# Substitutions in a minibinder against a DUF3833 family protein

The target is a DUF3833 family protein from Burkholderiales.

Target sequence: MIDTVGAEPDDLSTIQPGPAAGDAPAQSEAAPRPRELLLEEYFRGSLYADGMLFDRRGRVRRRFHVDMQGSWEGEWGTLQESFLFDDGERQQRTWRLHRLPPQRGLRRYEASADDVVGPATGHAAGAELRWSYVLELALGARRVRVRMDDRMYLLDGDRLLNRTEMRKFGVRVASLLIVFGRY

Starting binder: MRLGFKKRLTPFKNKDGKDMVTVELSAYDLDNPEDKEPLESDSAIVPESEEEEVIEIYKILLEFILKD

Structure prediction before any mutation:
């Protein structure tokens, strides 16, 4: 008799999470499932991030900190970002965000910002989100457009890991690793 | 940091007969000339007519990425 492979060895195949918080009674769960990444829930209130920019050889070239304030009303949100780089330079960016109707089971978002060319777009499933935009960098007397491809992973209710590929002419010219937290 | 650049241009024709070039650009730290390895090397295949613009943009991006 050939044995059938049973359930997964960990407990993640178990019961769905219990009712929402508040007055609903808590129920016993075998193992917690990863929480969904919802921009309108995660990017609310005060947040922070620390990031590193890497060259193609894997050397850290820049470090930065970001303080953020997020707010949402219905389908619309605002995320204000205040950057401080390790050379003392400061930058600001305000995202104007729009939660779109889901499509084919994927949660969707669009956004704009003053240094972003055209819409930024995002698609999310579970605890992951892919975010893409064209960033316009002011480099001396030139403005250079680069593609930014973000992949975000919710690690727990408070921490979010983001890795970015920065591309020009179809080639990755740099990458970023950014860790977010909520106050 | 001061950056120096070396370029290598390899022209060819694609399947449609269009003039193309492989642009290789390497960046070096001129303040550490004893280090003979480049800080970065990038390559792209572009139409030959875009060669000069691609080189200029790569230099600008690499200066931004590699400055300390």
């Amino acid at each position: 008799m050939i044995d059938t492979v049973g359930a997964e060895p960990d407990d993640l195949s178990t019961i769905q999470p219990g009712p929402a918080a508040g007055d609903a009674p808590a129920q016993s769960e075998a193992a917690p499932r990863p929480r969904e990444l919802l921009l309108e829930e995660y990017f609310r209130g005060s947040l922070y991030a620390d990031g590193m920019l890497f060259d193609r050889r894997g050397r850290v070239r820049r470090r930065f900190h970001v303080d953020m304030q997020g707010s949402w009303e219905g389908e619309w949100g605002t995320l204000q970002e205040s950057f401080l780089f390790d050379d003392g330079e400061r930058q600001q960016r305000t995202w104007r965000l729009h939660r779109l109707p889901p499509q084919r089971g994927l949660r969707r978002y669009e956004a704009s910002a003053d240094d972003v060319v055209g819409p930024a777009t995002g698609h999310a499933a579970g605890a992951e989100l892919r975010w893409s935009y064209v960033l316009e960098l002011a480099l001396g007397a030139r403005r250079v457009r680069v593609r930014m491809d973000d992949r975000m992973y919710l690690l727990d209710g408070d921490r979010l890991l983001n890795r970015t590929e920065m591309r020009k002419f179809g080639v990755r010219v740099a990458s970023l690793l950014i860790v977010f937290g909520r106050y | 940091m001061r950056l120096g650049f070396k370029k290598r241009l390899t022209p060819f024709k694609n399947k449609d007969g269009k003039d193309m070039v492989t642009v290789e650009l390497s960046a070096y730290d001129l303040d550490n000339p004893e280090d003979k390895e480049p800080l970065e090397s990038d390559s792209a295949i572009v139409p030959e007519s875009e060669e000069e613009e691609v080189i200029e943009i790569y230099k600008i991006l690499l200066e931004f990425i590699l400055k300390d």

Every structure and effect reported here is a computed prediction, not a measurement.

## 1. D42->N

D42 lies on the binder's third strand, and the starting design has no reliable pose from which to read contacts. Grafting D42->N onto it greatly improves its predicted grip, making this candidate the incumbent. N42 grazes target R56, V171, R172 and V173. A neutral amide may be easier to place beside the valines than a charge, though such light contacts hardly explain the size of the gain.

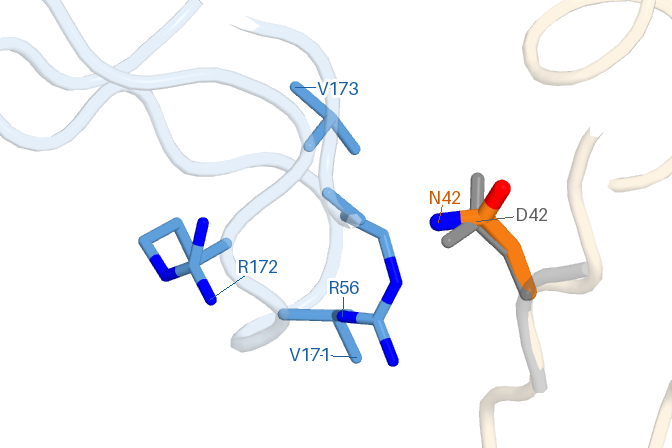
D42->N near target R56, V171, R172 and V173, with the old side chain gray, the new one orange and target residues blue. Here and below, any dashes link polar atoms that lie close in one sampled model; the text follows the consensus of the predictions, so the two can differ.

## 2. E37->R + E56->P

Binder loop residue E37 has no lasting target contact, while helix residue E56 forms a salt bridge with target R142. Carrying both substitutions, the binder is expected to attach less firmly, so the incumbent stays. Neither new residue holds the target. The lost bridge and proline's tendency to break helices are plausible causes, but neither substitution is tested alone.

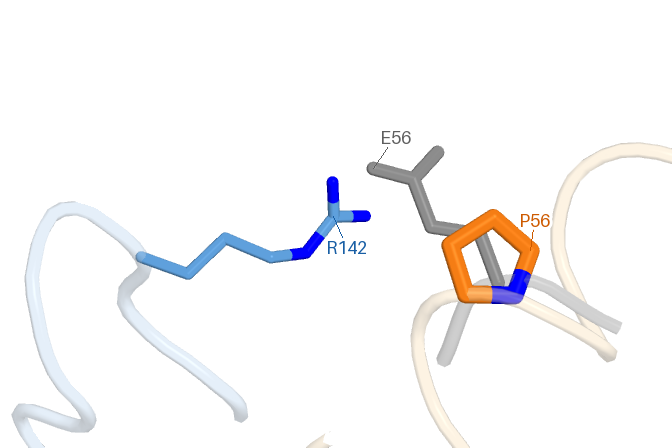
E56->P with target R142.

## 3. L61->R

L61, on the binder's helix, rests against target V144, V146 and K168. With L61->R, the binder appears to bind far less tightly in the model, and the candidate is dropped. No reliable pose remains. Arginine probably cannot bury its charge among valines and beside a lysine.

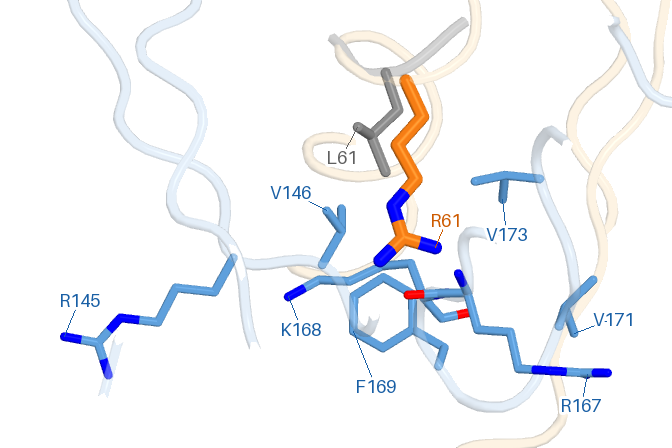
L61->R laid onto the incumbent's pose, near target V146, K168, F169 and V173.

## 4. I60->L

Binder helix residue I60 lies against target L139 and R142. I60->L is predicted to improve binding and is carried forward. Leucine keeps the same partners, while binder Y58 gains packing and a hydrogen bond at target K168, and binder F64 leaves target L137. Leucine branches farther from the backbone, which may suit both the helix and this surface.

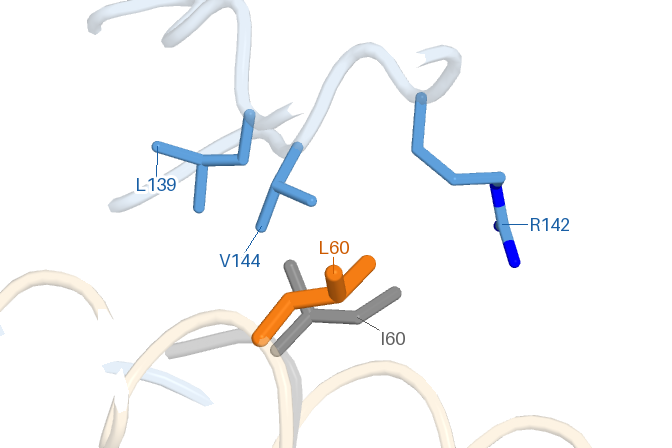
I60->L with target L139, R142 and V144.

## 5. S41->Y + L66->Y

Binder strand residue S41 makes a backbone hydrogen bond to target R56, and L66, at the helix's end, touches target R61. The variant's predicted binding underperforms the incumbent's, so both substitutions are discarded. Y41 keeps the backbone bond and Y66 additionally reaches target D55, but binder E40 loses D55 and binder Y58 loses its hydrogen bond. Either ring could be disturbing the fit.

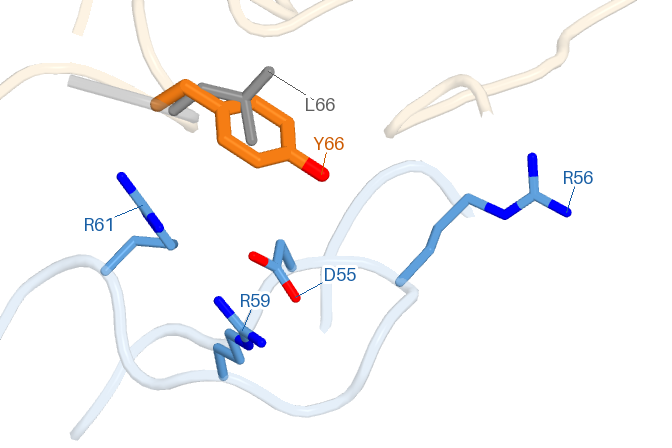
L66->Y with target D55, R56, R59 and R61.

## 6. M1->K + E40->D

Binder M1 only brushes target R61. Strand residue E40 packs against target D55 and R56 and hydrogen-bonds to the R56 backbone, its charge close to the like charge of D55. With both substitutions, the binder is modelled to grip better and becomes the incumbent. K1 makes no steady contact, D40 keeps the glutamate's contacts, and binder N42 settles onto target V173. The shorter acid may seat the strand more closely, but the credit belongs to the pair.

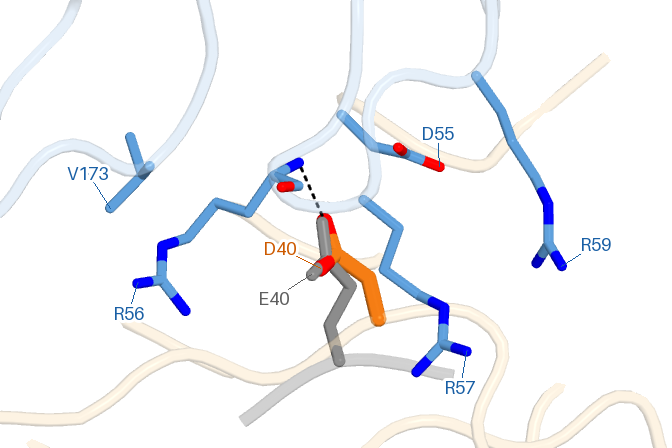
E40->D with target D55, R56, R57 and V173.

## 7. E50->M

Binder helix residue E50 has no persistent target partner. Grafting E50->M onto the incumbent leaves its predicted grip about unchanged, and E50 stays. M50 reaches target F169, but this contact may be too peripheral to matter.

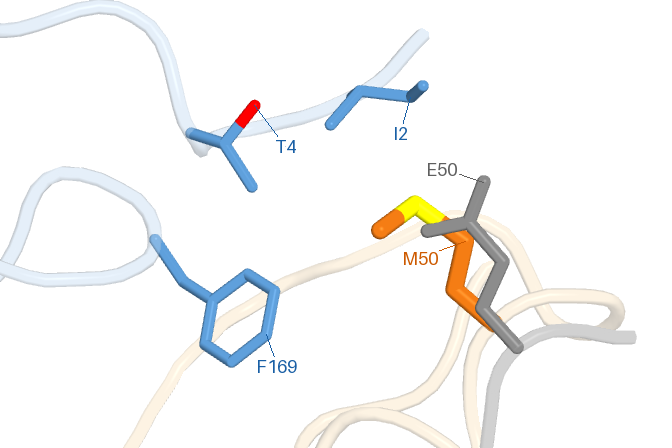
E50->M with target I2, T4 and F169.

## 8. L60->I

Binder L60 sits against target L139 and R142. Carrying L60->I, the binder is expected to attach less firmly, so leucine stays. Isoleucine touches the same residues, but the salt bridge from binder E53 to target R142 disappears. This agrees with candidate 4 and suggests that shape matters even between isomers.

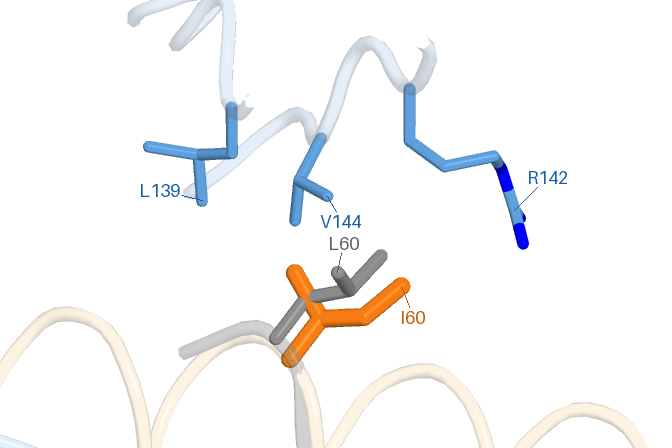
L60->I with target L139, R142 and V144.

## 9. L61->F

Binder L61 now contacts target L139, V144, V146 and K168. With L61->F, the modelled binder appears to bind less tightly and is set aside. The ring reaches target L137 and V173 but gives up V144 and K168, and binder I65 slips off target V173 and A174. Together with the arginine result, this suggests a site that needs both nonpolar character and leucine's size.

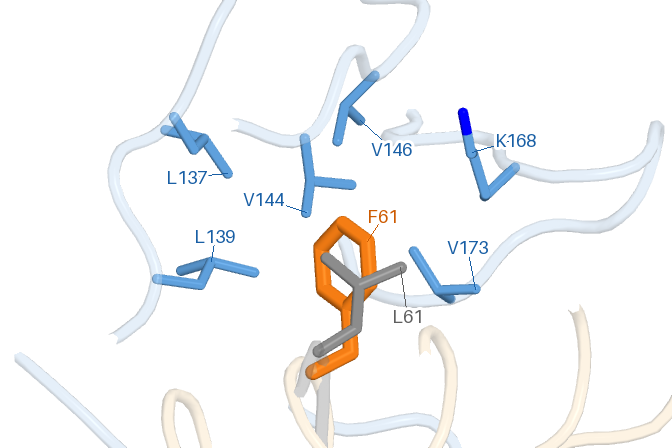
L61->F among target L137, L139, V144, V146, K168 and V173.

## 10. V54->W

V54, early in the binder's helix, leans on target F169. V54->W is predicted to impair binding severely, and valine stays. Tryptophan still touches F169, but binder D40 trades its hydrogen bond to the target R56 backbone for a salt bridge with that arginine. The bulky ring probably pushes the binder out of its preferred seating.

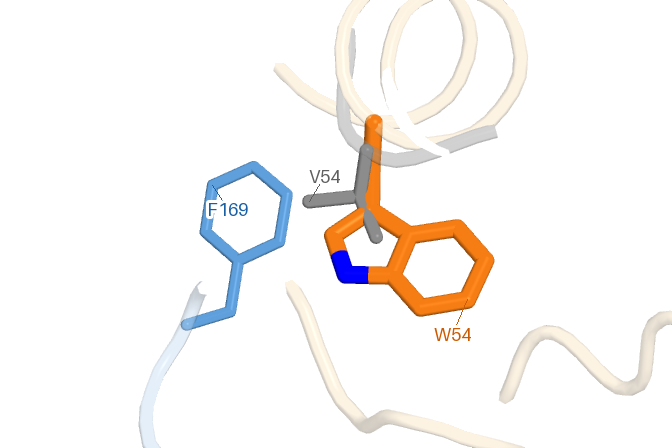
V54->W with target F169.

## 11. A44->Y

A44, on the binder's third strand, lightly touches target F169 and V171. The A44->Y variant's computed binding falls short of the incumbent's, and it is not kept. Tyrosine packs against both residues, yet binder D40 rearranges as in candidate 10. Added bulk here seems to cost the fit farther along the strand.

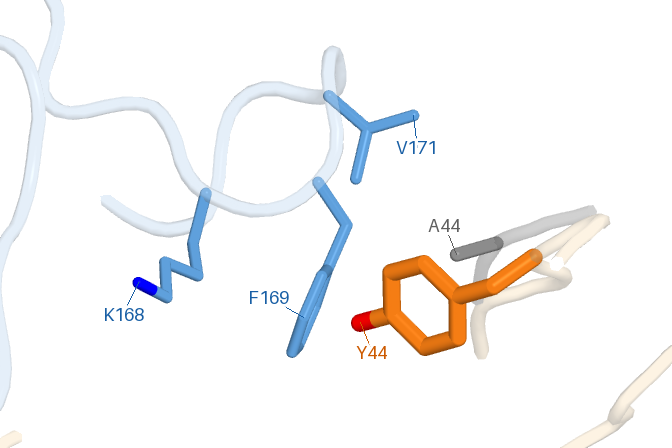
A44->Y with target K168, F169 and V171.

## 12. L60->G

Binder L60 covers target L139 and R142. With L60->G, the predicted grip is far worse, and the incumbent stands. Glycine scarcely reaches L139, and binder E53 loses its bridge to R142. Removing the side chain likely both uncovers the nonpolar patch and loosens the helix.

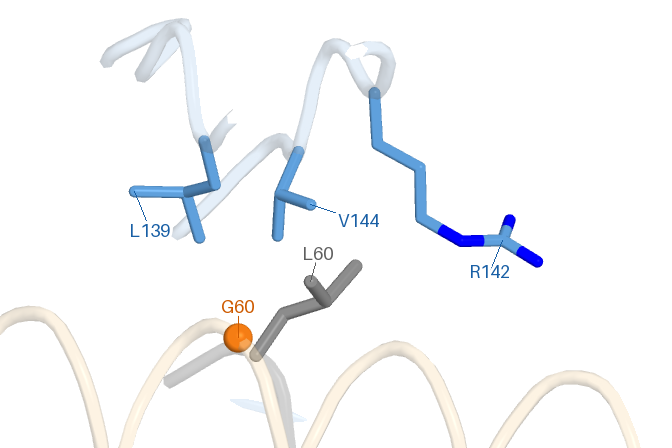
L60->G with target L139, R142 and V144.

## 13. L60->V

The same leucine, against target L139 and R142, changes to valine. Grafting L60->V onto the incumbent loosens its predicted grip, so it is rejected. Valine retains both partners, but binder E53 again loses its salt bridge. Like isoleucine, valine branches next to the backbone and probably fits this helical position less well.

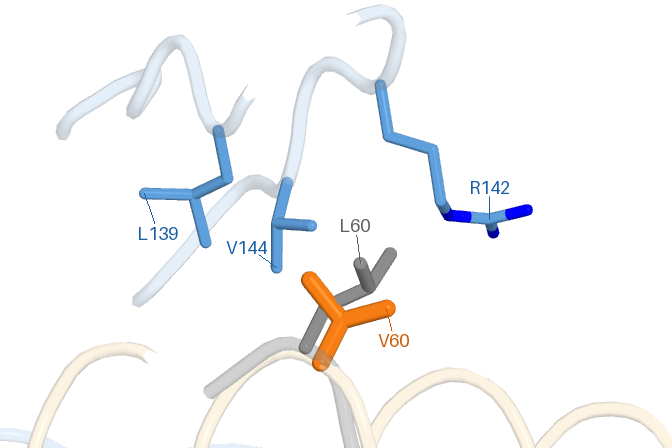
L60->V with target L139, R142 and V144.

## 14. Y58->F

Binder helix residue Y58 packs against target K168 and F169 and hydrogen-bonds to the K168 backbone. Carrying Y58->F, the binder is expected to attach more firmly and becomes the incumbent. F58 keeps only F169, while binder A44 settles onto target V171 and binder I65 onto target R61. The hydroxyl's bond appears dispensable, and its removal may let neighbouring surfaces close together.

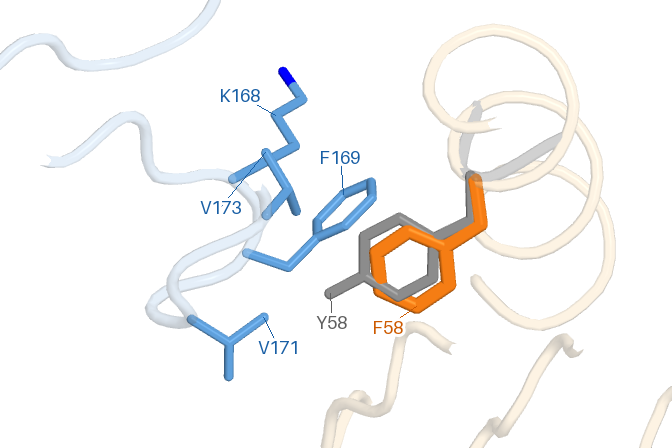
Y58->F with target K168, F169, V171 and V173.

## 15. I65->N

I65, late in the binder's helix, nestles among target L53, D55, R61, V173 and A174. With I65->N, the binder appears far more weakly bound in the prediction, and isoleucine stays. The pose shifts: N65 hydrogen-bonds with target R56, R57 and R59, while binder P38 loses its backbone bond to R57. The new polar contacts apparently cannot replace a nonpolar anchor.

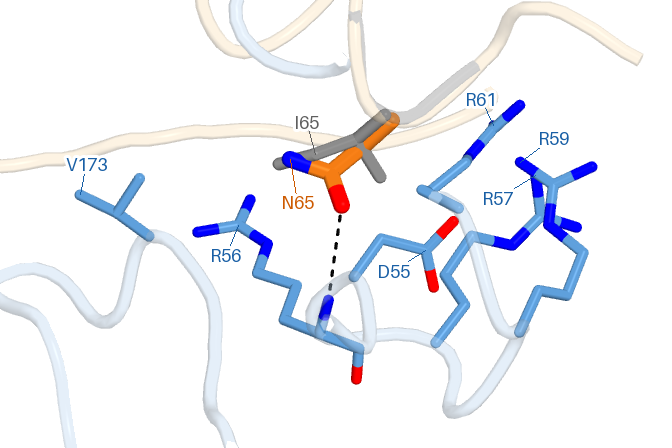
I65->N with the old binder laid onto the new pose, near target D55, R56, R57 and R59.

## 16. V54->F

Binder V54 still rests on target F169. V54->F is predicted to weaken binding greatly and is dropped. F54 keeps that contact, but binder D40 again swaps its bond to the target R56 backbone for a salt bridge. The resemblance to tryptophan suggests too little room for an aromatic ring.

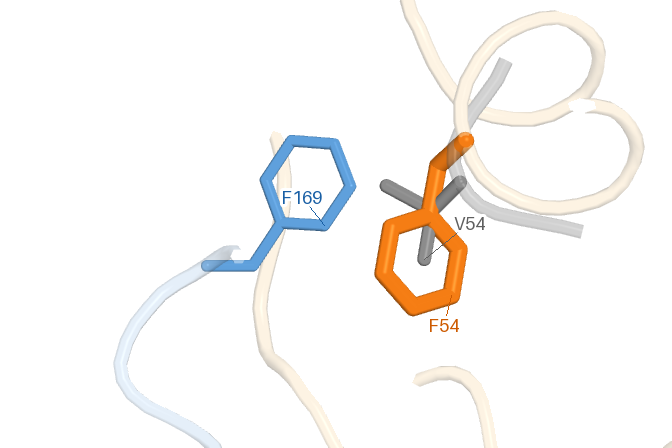
V54->F with target F169.

## 17. L60->A

Binder L60 remains against target L139 and R142. The L60->A variant's predicted binding trails the incumbent's, so leucine is retained. Alanine touches only L139, and the bridge from binder E53 to R142 is lost. Alanine favors helices, which may explain why it costs less than glycine, but it seems too short to replace leucine.

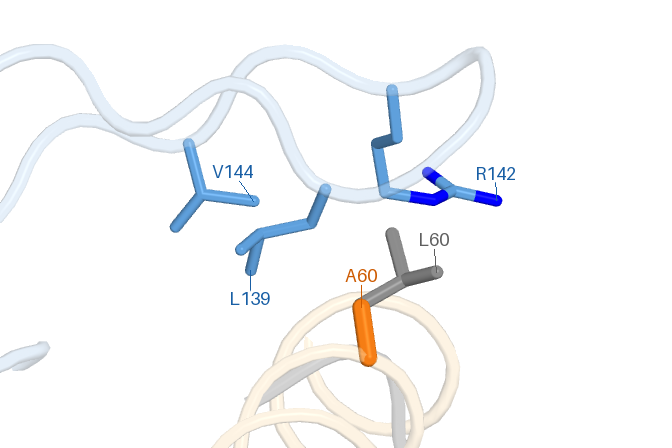
L60->A with target L139, R142 and V144.

## 18. P11->R

P11, on the binder's first strand, makes no steady target contact. With P11->R, the binder is modelled to grip about the same, and the incumbent is unchanged. R11 also stays clear of the target, which probably explains the lack of effect.

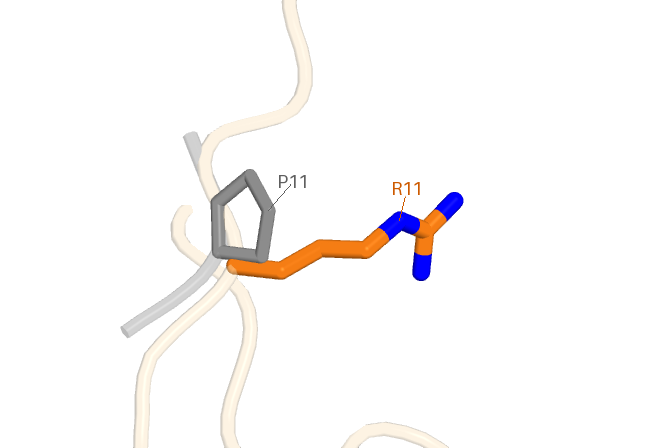
P11->R, with no target residue close enough to draw.

## What the predictions favor

The best design is candidate 14, carrying M1->K + E40->D + D42->N + Y58->F + I60->L. It has a confidently modelled interface and is predicted to bind far better than the start.

Final binder: KRLGFKKRLTPFKNKDGKDMVTVELSAYDLDNPEDKEPLDSNSAIVPESEEEEVIEIFKLLLEFILKD

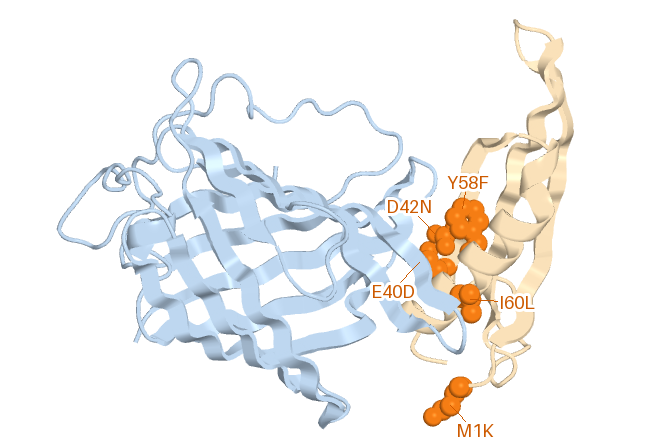
The final complex, with the target pale blue, the binder pale orange and side chains that differ from the start as orange spheres.

The predictions favor a binder helix with closely fitted nonpolar side chains. Leucine suits position 60, against target L139 and R142, and position 61, against target V144, V146, K168 and V173. Isoleucine at 65 anchors the helix on target L53, V173 and A174. Target F169 is best met by a compact valine at binder position 54 and a phenylalanine at 58. Binder I57 and F64 extend this face and binder E53 pairs with target R142, though none of these is varied.

Alongside the helix, binder P38, D40 and S41 hydrogen-bond to the target's R56–R57 loop. Neutral asparagine is favored over aspartate at binder position 42, and a small alanine over tyrosine at 44.

The changes to avoid in the binder are aromatic bulk at 44, 54 or 61, a positive charge at 61, a polar residue at 65, and smaller or β-branched residues at 60. An extra contact alone is a poor guide: the salt bridge from binder D40 to target R56 appears only in candidates predicted to bind worse.